# Side-chain replacements in a minibinder against antibiotic biosynthesis monooxygenase

The target is a bacterial antibiotic biosynthesis monooxygenase: MTITRRTAATTLVALAALPLATRAQTGKHKKEASPMYGLIGKMRAHPGQRDALIAILLEGTAAMPGCLSYGIAKDKLDADALWITETWVDQDSHKASLSLPAVQAAIAKGRPLIAGFGERFETEPVGGHATMSKKSA

Starting binder: ESFRAMLLRMMVNMARNGTGSVSAYDEYLYMLLVAVEGGGIDDADQMIEDLEATKEALEGQEHVSDDEQDVIDDLEDAIERVRRKAAQ

The two are predicted to dock like this:
């Protein structure tokens, strides 16, 4: 049976950035629109595995509803480290993406290659230019 | 060190040092539970010990916020999930 094209979205597979499903709503819901949500995180691969890990993460995050940008960069000083910078329309979109089959598959494939997580920063994106591919401009 | 052991170590350290955030615990617990559900458990006693150590460190704070209490509840739920999975 043909699978629908746009229902499977990939999300953050930057395993440092996968929160649990929605926390209990405290009845203090804001009436205003939710702010944009950002994450900046560092991850280390086992020696010699960084390129393979990057490939798995890029594959798993190619199409994620509500993701505004998802960039992976190699650390210039630590050959095993990579950085992931991501922005989302809101935090709920980020949380919802955790249920995506492609994200879960990338987590399963990437797990054996991950040696550790480093810095992790939550941010509130306010705008900017987010082109991470020469062909995506 | 296994991926599950790494996550557990990070949570214990964050709780003991007071450097964690609710979203960090949520992330690490989610990844841990996905790993637990997707594979067999051969280290359940150690996992429970580390989850309990994280919970105890948070409970031992002079003031536990409502958000931190939610993390404590999630840790207890994770302990129960590991116990159930190990019994299968």
């Amino acid at each position: 049976m043909t699978i629908t094209r746009r229902t499977a979205a990939t999300t953050l597979v930057a395993l440092a950035a996968l929160p649990l499903a929605t926390r209990a709503q405290t009845g203090k819901h804001k009436k205003e629109a939710s702010p944009m949500y950002g994450l900046i995180g560092k991850m280390r691969a086992h020696p010699g595995q960084r390129d393979a890990l990057i490939a798995i993460l890029l594959e798993g995050t190619a199409a994620m509803p509500g993701c505004l940008s998802y960039g992976i960069a190699k650390d210039k000083l630590d050959a095993d480290a990579l950085w992931i910078t991501e922005t989302w329309v809101d935090q709920d979109s980020h949380k919802a993406s955790l249920s995506l089959p492609a994200v879960q598959a990338a987590i399963a494939k990437g797990r054996p290659l991950i040696a550790g997580f480093g810095e992790r920063f939550e941010t509130e994106p306010v705008g900017g230019h987010a082109t991470m591919s020469k062909k995506s401009a | 060190e296994s991926f599950r052991a790494m996550l557990l170590r990070m949570m214990v350290n964050m709780a003991r040092n007071g450097t964690g955030s609710v979203s960090a615990y949520d992330e690490y617990l989610y990844m841990l539970l996905v790993a637990v559900e997707g594979g067999g458990i051969d280290d359940a006693d150690q996992m429970i010990e580390d989850l309990e150590a994280t919970k105890e460190a948070l409970e031992g704070q002079e003031h536990v916020s409502d958000d931190e209490q939610d993390v404590i509840d999630d840790l207890e739920d994770a302990i129960e999930r590991v116990r159930r999975k190990a019994a299968q």

All structures and outcomes here are computed predictions, with no experimental measurement behind them.

## Trial 1: Phe3Leu

What happens when Phe3, in the binder's first helix, becomes leucine?

Result: Predicted affinity falls. Phe3 rests against target Arg111, Ile114 and Phe117, while the variant has no reliable placement. Leucine may fill this space less well in the starting arrangement.

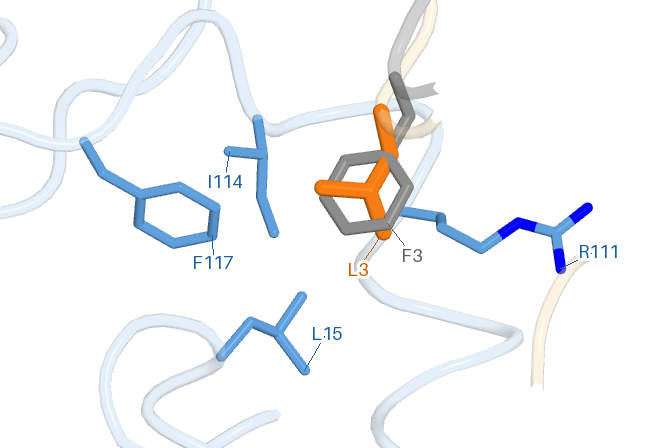
Phe3Leu on the earlier pose, with the old side chain gray, the new one orange, and target Arg111, Ile114 and Phe117 blue. The close-ups each come from a single predicted structure, whose polar contacts are dashed; only those that persist from model to model count as bonds in the text.

## Trial 2: Ala35Ile

How does isoleucine compare with Ala35 in the binder's second helix?

Result: Predicted affinity is essentially unchanged, so alanine stays. The binder shifts, but the larger side chain lies against the same target residue, Arg111.

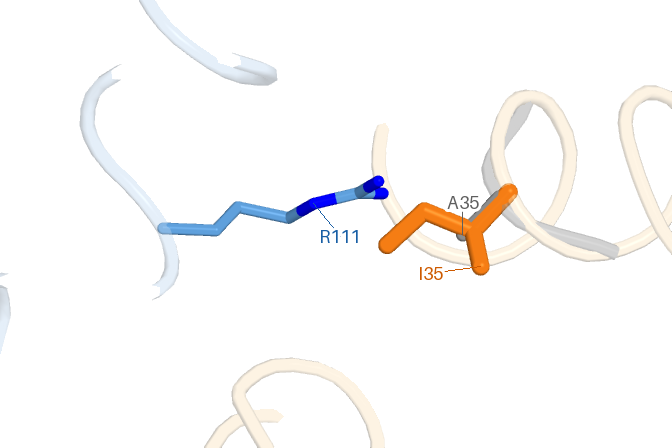
Ala35Ile beside target Arg111, with the old binder overlaid on the new pose.

## Trial 3: Phe3Trp, Asp26Gly, Tyr28Phe

What follows from these replacements across the binder's first two helices?

Result: They are expected to hurt, and the binding arrangement becomes uncertain. Tryptophan may crowd Phe3's site at target Arg111, Ile114 and Phe117. Binder Asp26 and Tyr28 only graze the target, though glycine could loosen their helix.

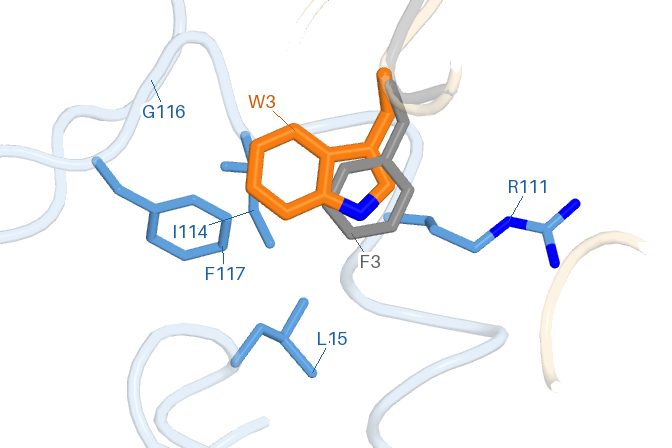
Phe3Trp on the earlier pose, near target Arg111, Ile114 and Phe117.

## Trial 4: Met10Ile, Tyr28Ile, Met31Tyr

How does the binder fare when two helical methionines and a tyrosine change?

Result: It is a poorer predicted binder, with no dependable pose. Both methionines originally touch target Phe117, and their flexible chains may fit its ring better than isoleucine or tyrosine can.

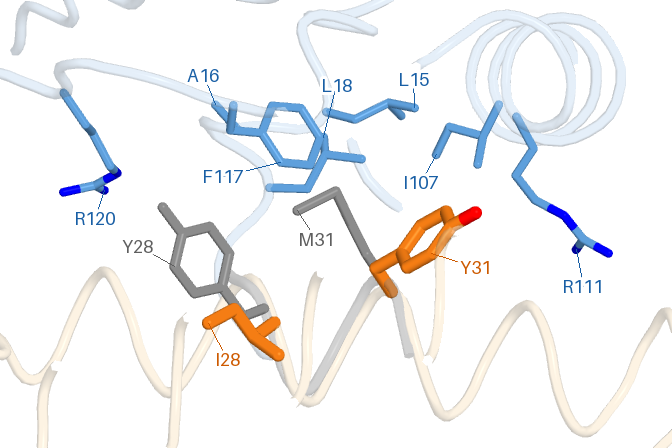
Met31Tyr and Tyr28Ile on the earlier pose, near target Ile107, Arg111, Phe117 and Arg120.

## Trial 5: Gly38Gln

What does adding a polar side chain late in the binder's second helix do?

Result: Predicted affinity rises, giving the best design so far. Glycine makes no lasting contact, whereas glutamine hydrogen-bonds to target Arg111 as the binder shifts. An amide oxygen suits arginine's hydrogen-bond donors, which plausibly explains the gain.

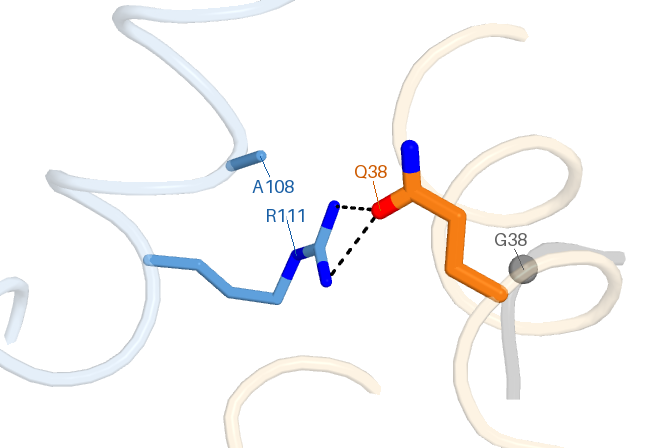
Gly38Gln beside target Ala108 and Arg111.

## Trial 6: Phe3Leu

With binder Gln38 in place, how does leucine perform at position 3?

Result: Predicted affinity drops sharply, and Phe3 stays. Its ring still meets target Arg111, Ile114 and Phe117, while the variant cannot be placed reliably. This arrangement also appears to depend on the ring.

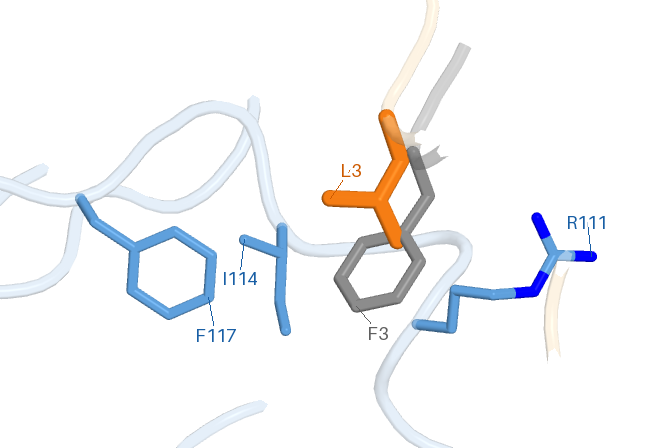
Phe3Leu beside target Arg111, Ile114 and Phe117.

## Trial 7: Ser21Met, Glu27Ser, Asp77Ala

What if the binder's loop serine and two helical acids are replaced?

Result: The combination is predicted to impair binding severely, leaving no trustworthy pose. It removes the side chains behind Glu27's salt bridge to target Arg120 and Ser21's hydrogen bond to target Glu122. Either loss could matter, while binder Asp77 hardly reaches the target.

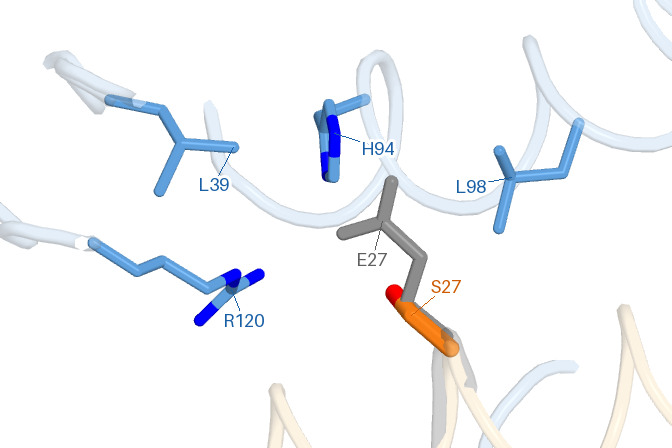
Glu27Ser on the earlier pose, near target His94, Leu98 and Arg120.

## Trial 8: Ala24Leu, Tyr30Phe, Ala35Leu

How does a more hydrophobic second helix affect the binder?

Result: Predicted affinity decreases greatly, and placement is uncertain. Phenylalanine lacks the hydroxyl with which Tyr30 can hydrogen-bond to target Gln104 and the Leu98 backbone. The leucines may also crowd target Arg120 and Arg111, where binder Ala24 and Ala35 respectively sit.

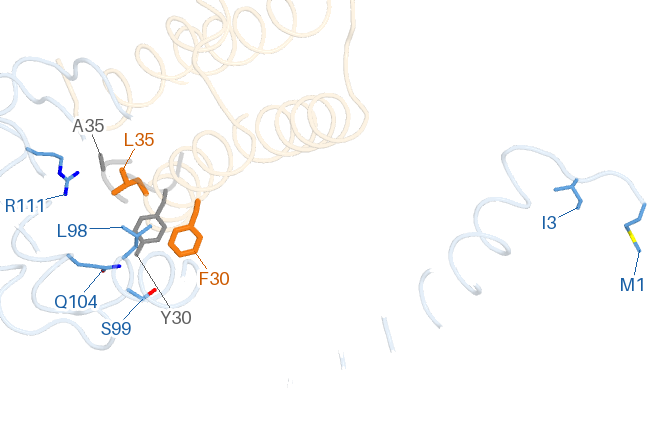
Tyr30Phe and Ala35Leu near target Leu98, Gln104 and Arg111.

## Trial 9: Phe3Leu, Tyr30Ala, Ala35Gly

What happens when three of the binder's helical side chains shrink together?

Result: Predicted affinity increases greatly, and all three replacements carry forward. Leu3 keeps phenylalanine's target partners, Ala30 touches target Leu98 without tyrosine's hydrogen bonds, and Gly35 only brushes target Arg111.

The binder shifts: its Val34 gains packing against target Ile107 and Ala108, and its Ser21 bonds to target Arg120, while its Met6 and Tyr28 leave target Ile114 and Phe117 respectively. Less bulk on the second helix may permit a new seating that accommodates Leu3, although no single replacement can take the credit.

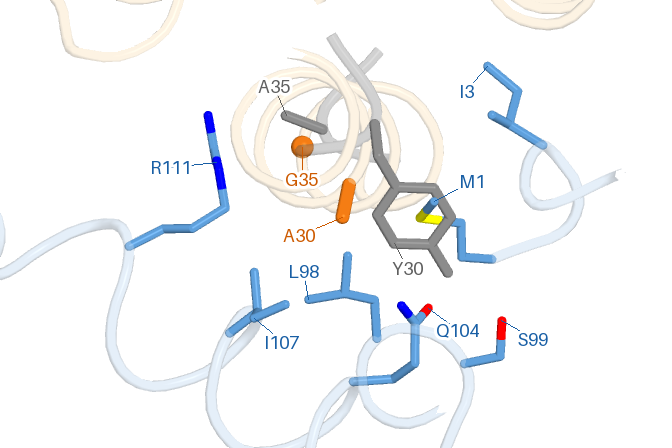
Tyr30Ala and Ala35Gly near target Leu98, Gln104, Ile107 and Arg111.

## Trial 10: Ser21Asn, Val34Thr, Gly35Trp

How do these replacements in the binder's loop and second helix fare?

Result: The variant is a much poorer predicted binder, with an unresolved pose. Threonine adds polarity where Val34 meets target Ile107, Ala108 and Arg111, and tryptophan may not fit beside that arginine. Asparagine could also disturb Ser21's hydrogen bond to target Arg120.

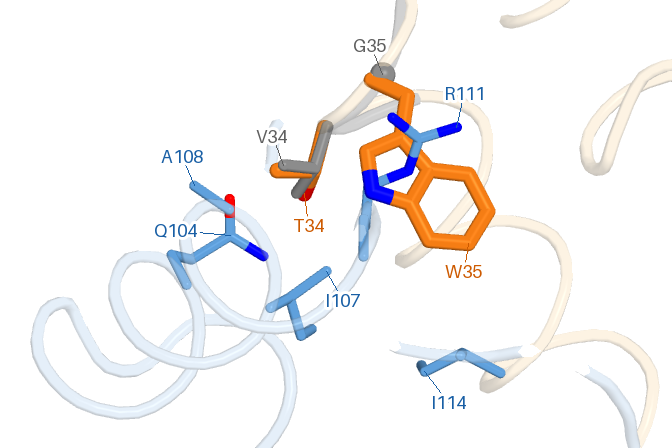
Val34Thr and Gly35Trp on the earlier pose, near target Ile107, Ala108 and Arg111.

## Trial 11: Asp26Phe, Tyr28Phe, Asp74Glu

What comes of two phenylalanines in the binder's second helix and a longer acid in its fourth?

Result: Predicted affinity falls, although binder Ser21 gains a hydrogen bond to target Glu122 in a shifted pose. Phe26 still touches target Lys95 but lacks aspartate's complementary charge, a possible cause. Binder Phe28 and Glu74 make no lasting target contact.

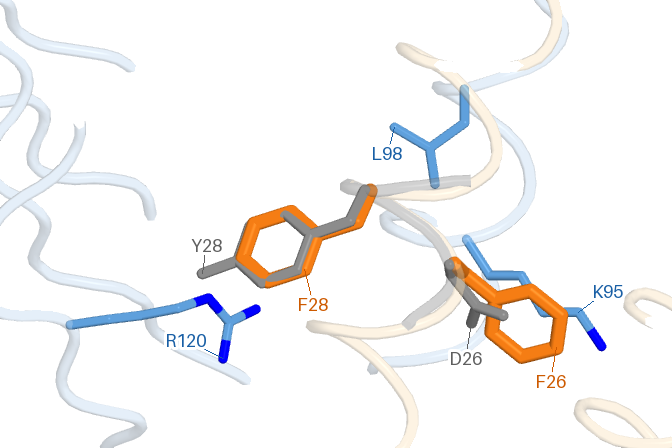
Asp26Phe and Tyr28Phe near target Lys95, Leu98 and Arg120.

## Trial 12: Ala24Leu, Tyr28Leu, Arg81Lys

What about two leucines in the binder's second helix and a lysine in its fourth?

Result: These are expected to hurt badly, and no clear pose emerges. Binder Ala24 sits against target Arg120, which Tyr28 only skims, while binder Arg81 has no steady partner. Crowding at position 24 would fit both this result and trial 8, though neither isolates it.

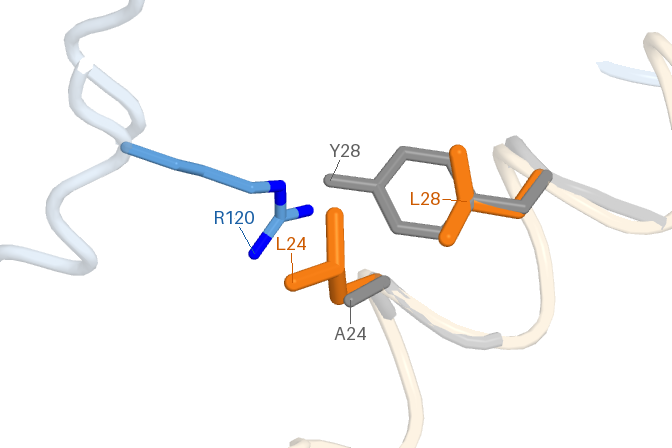
Ala24Leu and Tyr28Leu on the earlier pose, beside target Arg120.

## Trial 13: Gln38Glu, Gly40Glu, Asp74Ala

What if the binder gains acids around the end of its second helix and loses one from its fourth?

Result: This is a better predicted binder and becomes the best design so far. Glu38 gives up glutamine's hydrogen bonds to target Arg111 and the Ala108 backbone, but loop residue Glu40 forms a salt bridge with that arginine. As the pose shifts, binder Asp70 also pairs with target Lys95, while position 74 still has no steady contact. The charge pairs may outweigh the lost bonds.

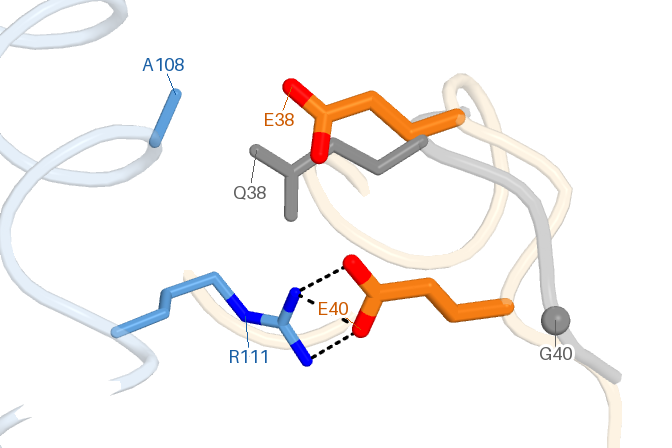
Gln38Glu and Gly40Glu beside target Ala108 and Arg111.

## Trial 14: Met6Tyr, Tyr28Gln, Ala30Leu

How does the binder respond to these replacements in its first two helices?

Result: Predicted affinity falls steeply, with no reliable pose. Tyrosine may fit poorly where Met6 lies along target Gly116 and Phe117, and Leu30 restores bulk beside target Leu98. Binder Tyr28 has little contact to lose.

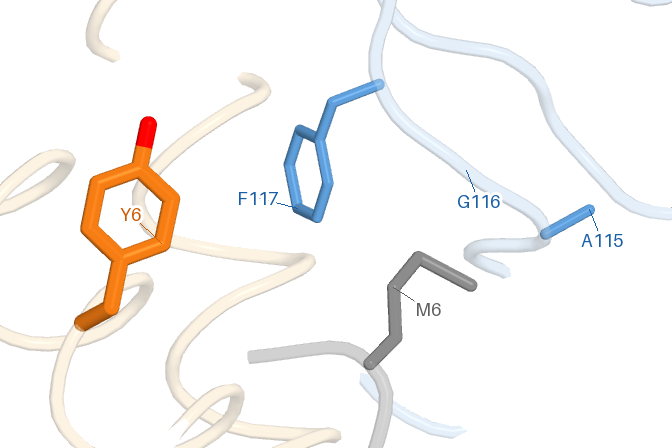
Met6Tyr on the earlier pose, near target Ala115, Gly116 and Phe117.

## Trial 15: Ser21Phe

What does an aromatic ring do at the binder's loop position 21?

Result: It is predicted to impair binding greatly. Serine's hydrogen bond to target Arg120 gives way to a ring against charged Glu122. Binder Val34 also loses contact with target Arg111, and binder Asp70 its salt bridge with target Lys95. This charged patch appears to prefer serine's small hydroxyl side chain.

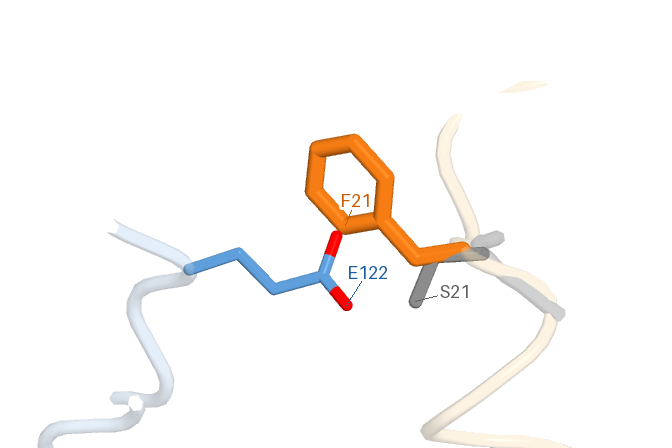
Ser21Phe beside target Glu122, with the old binder overlaid on the new pose.

## Trial 16: Met31Thr

How does threonine compare with Met31 in the binder's second helix?

Result: Predicted affinity decreases. Threonine keeps the backbone hydrogen bond to target Arg111 and rests against it, but loses methionine's contacts with target Ile107 and Phe117. The pose shifts and binder Met6 also leaves that ring, suggesting that methionine's reach holds this hydrophobic cluster together.

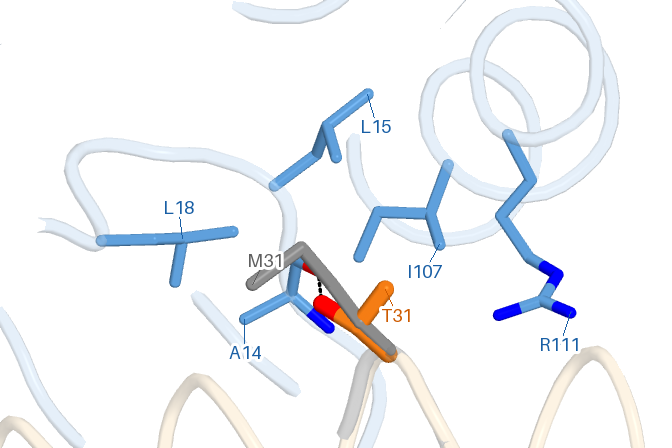
Met31Thr near target Ile107 and Arg111, with the old binder overlaid on the new pose.

## Trial 17: Leu3Glu, Met6Gln, Ser23Thr

What follows from a more polar first helix and an extra methyl group at binder position 23?

Result: The combination is expected to hurt, even though binder Glu3 and Glu38 gain salt bridges to target Arg111. Gln6 trades packing at target Gly116 and Phe117 for a hydrogen bond to the Ala115 backbone. Thr23 bonds to target Tyr37 and Gln91 but loses serine's bonds to Arg120 and Glu122. Binder Met31 and Val34 also disengage from target Arg111, so the losses may together exceed the gains.

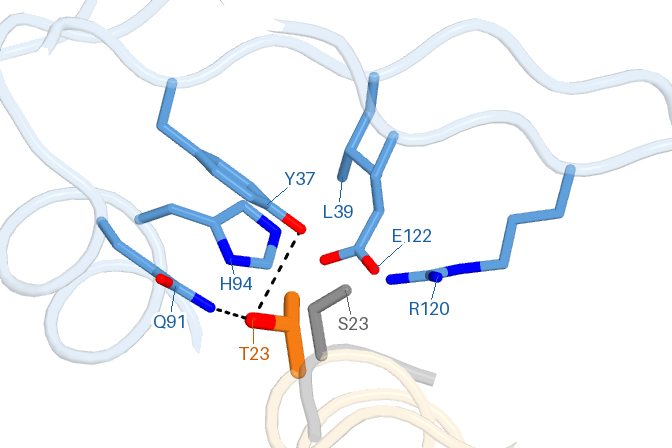
Ser23Thr near target Tyr37, Gln91, Arg120 and Glu122.

## The final design

The best design overall comes from trial 13 and is a far better predicted binder than the start. It carries Phe3Leu, Tyr30Ala, Ala35Gly, Gly38Glu (by way of glutamine), Gly40Glu and Asp74Ala, and its interface is modelled with confidence.

Final binder: ESLRAMLLRMMVNMARNGTGSVSAYDEYLAMLLVGVEEGEIDDADQMIEDLEATKEALEGQEHVSDDEQDVIDALEDAIERVRRKAAQ

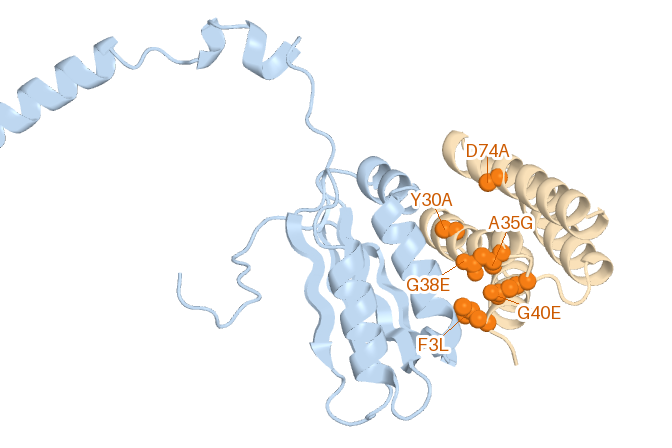
The final complex, with the target pale blue, the binder pale orange and side chains that differ from the start as orange spheres.

## What this target wants from a binder

The predictions favor hydrophobic side chains around target Phe117, supplied by binder Leu3, Met6, Leu7, Met10 and Met31, with binder Val34 against target Ile107 and Ala108. Position 31 appears to need length, and leucine at position 3 is favored only alongside Ala30 and Gly35.

Around this cluster, they favor small hydroxyl side chains and complementary charges. Binder Ser21, Ser23 and Glu27 engage target Arg120, binder Glu40 pairs with target Arg111, and binder Asp26 and Asp70 meet target Lys95.

The predictions argue most directly against phenylalanine at binder position 21 and threonine at 31. Combined replacements also suggest avoiding bulk at 24, 30 and 35 in the final arrangement, and polar groups at 3, 6 and 34. An added salt bridge is not expected to help reliably when existing packing and hydrogen bonds are lost with it.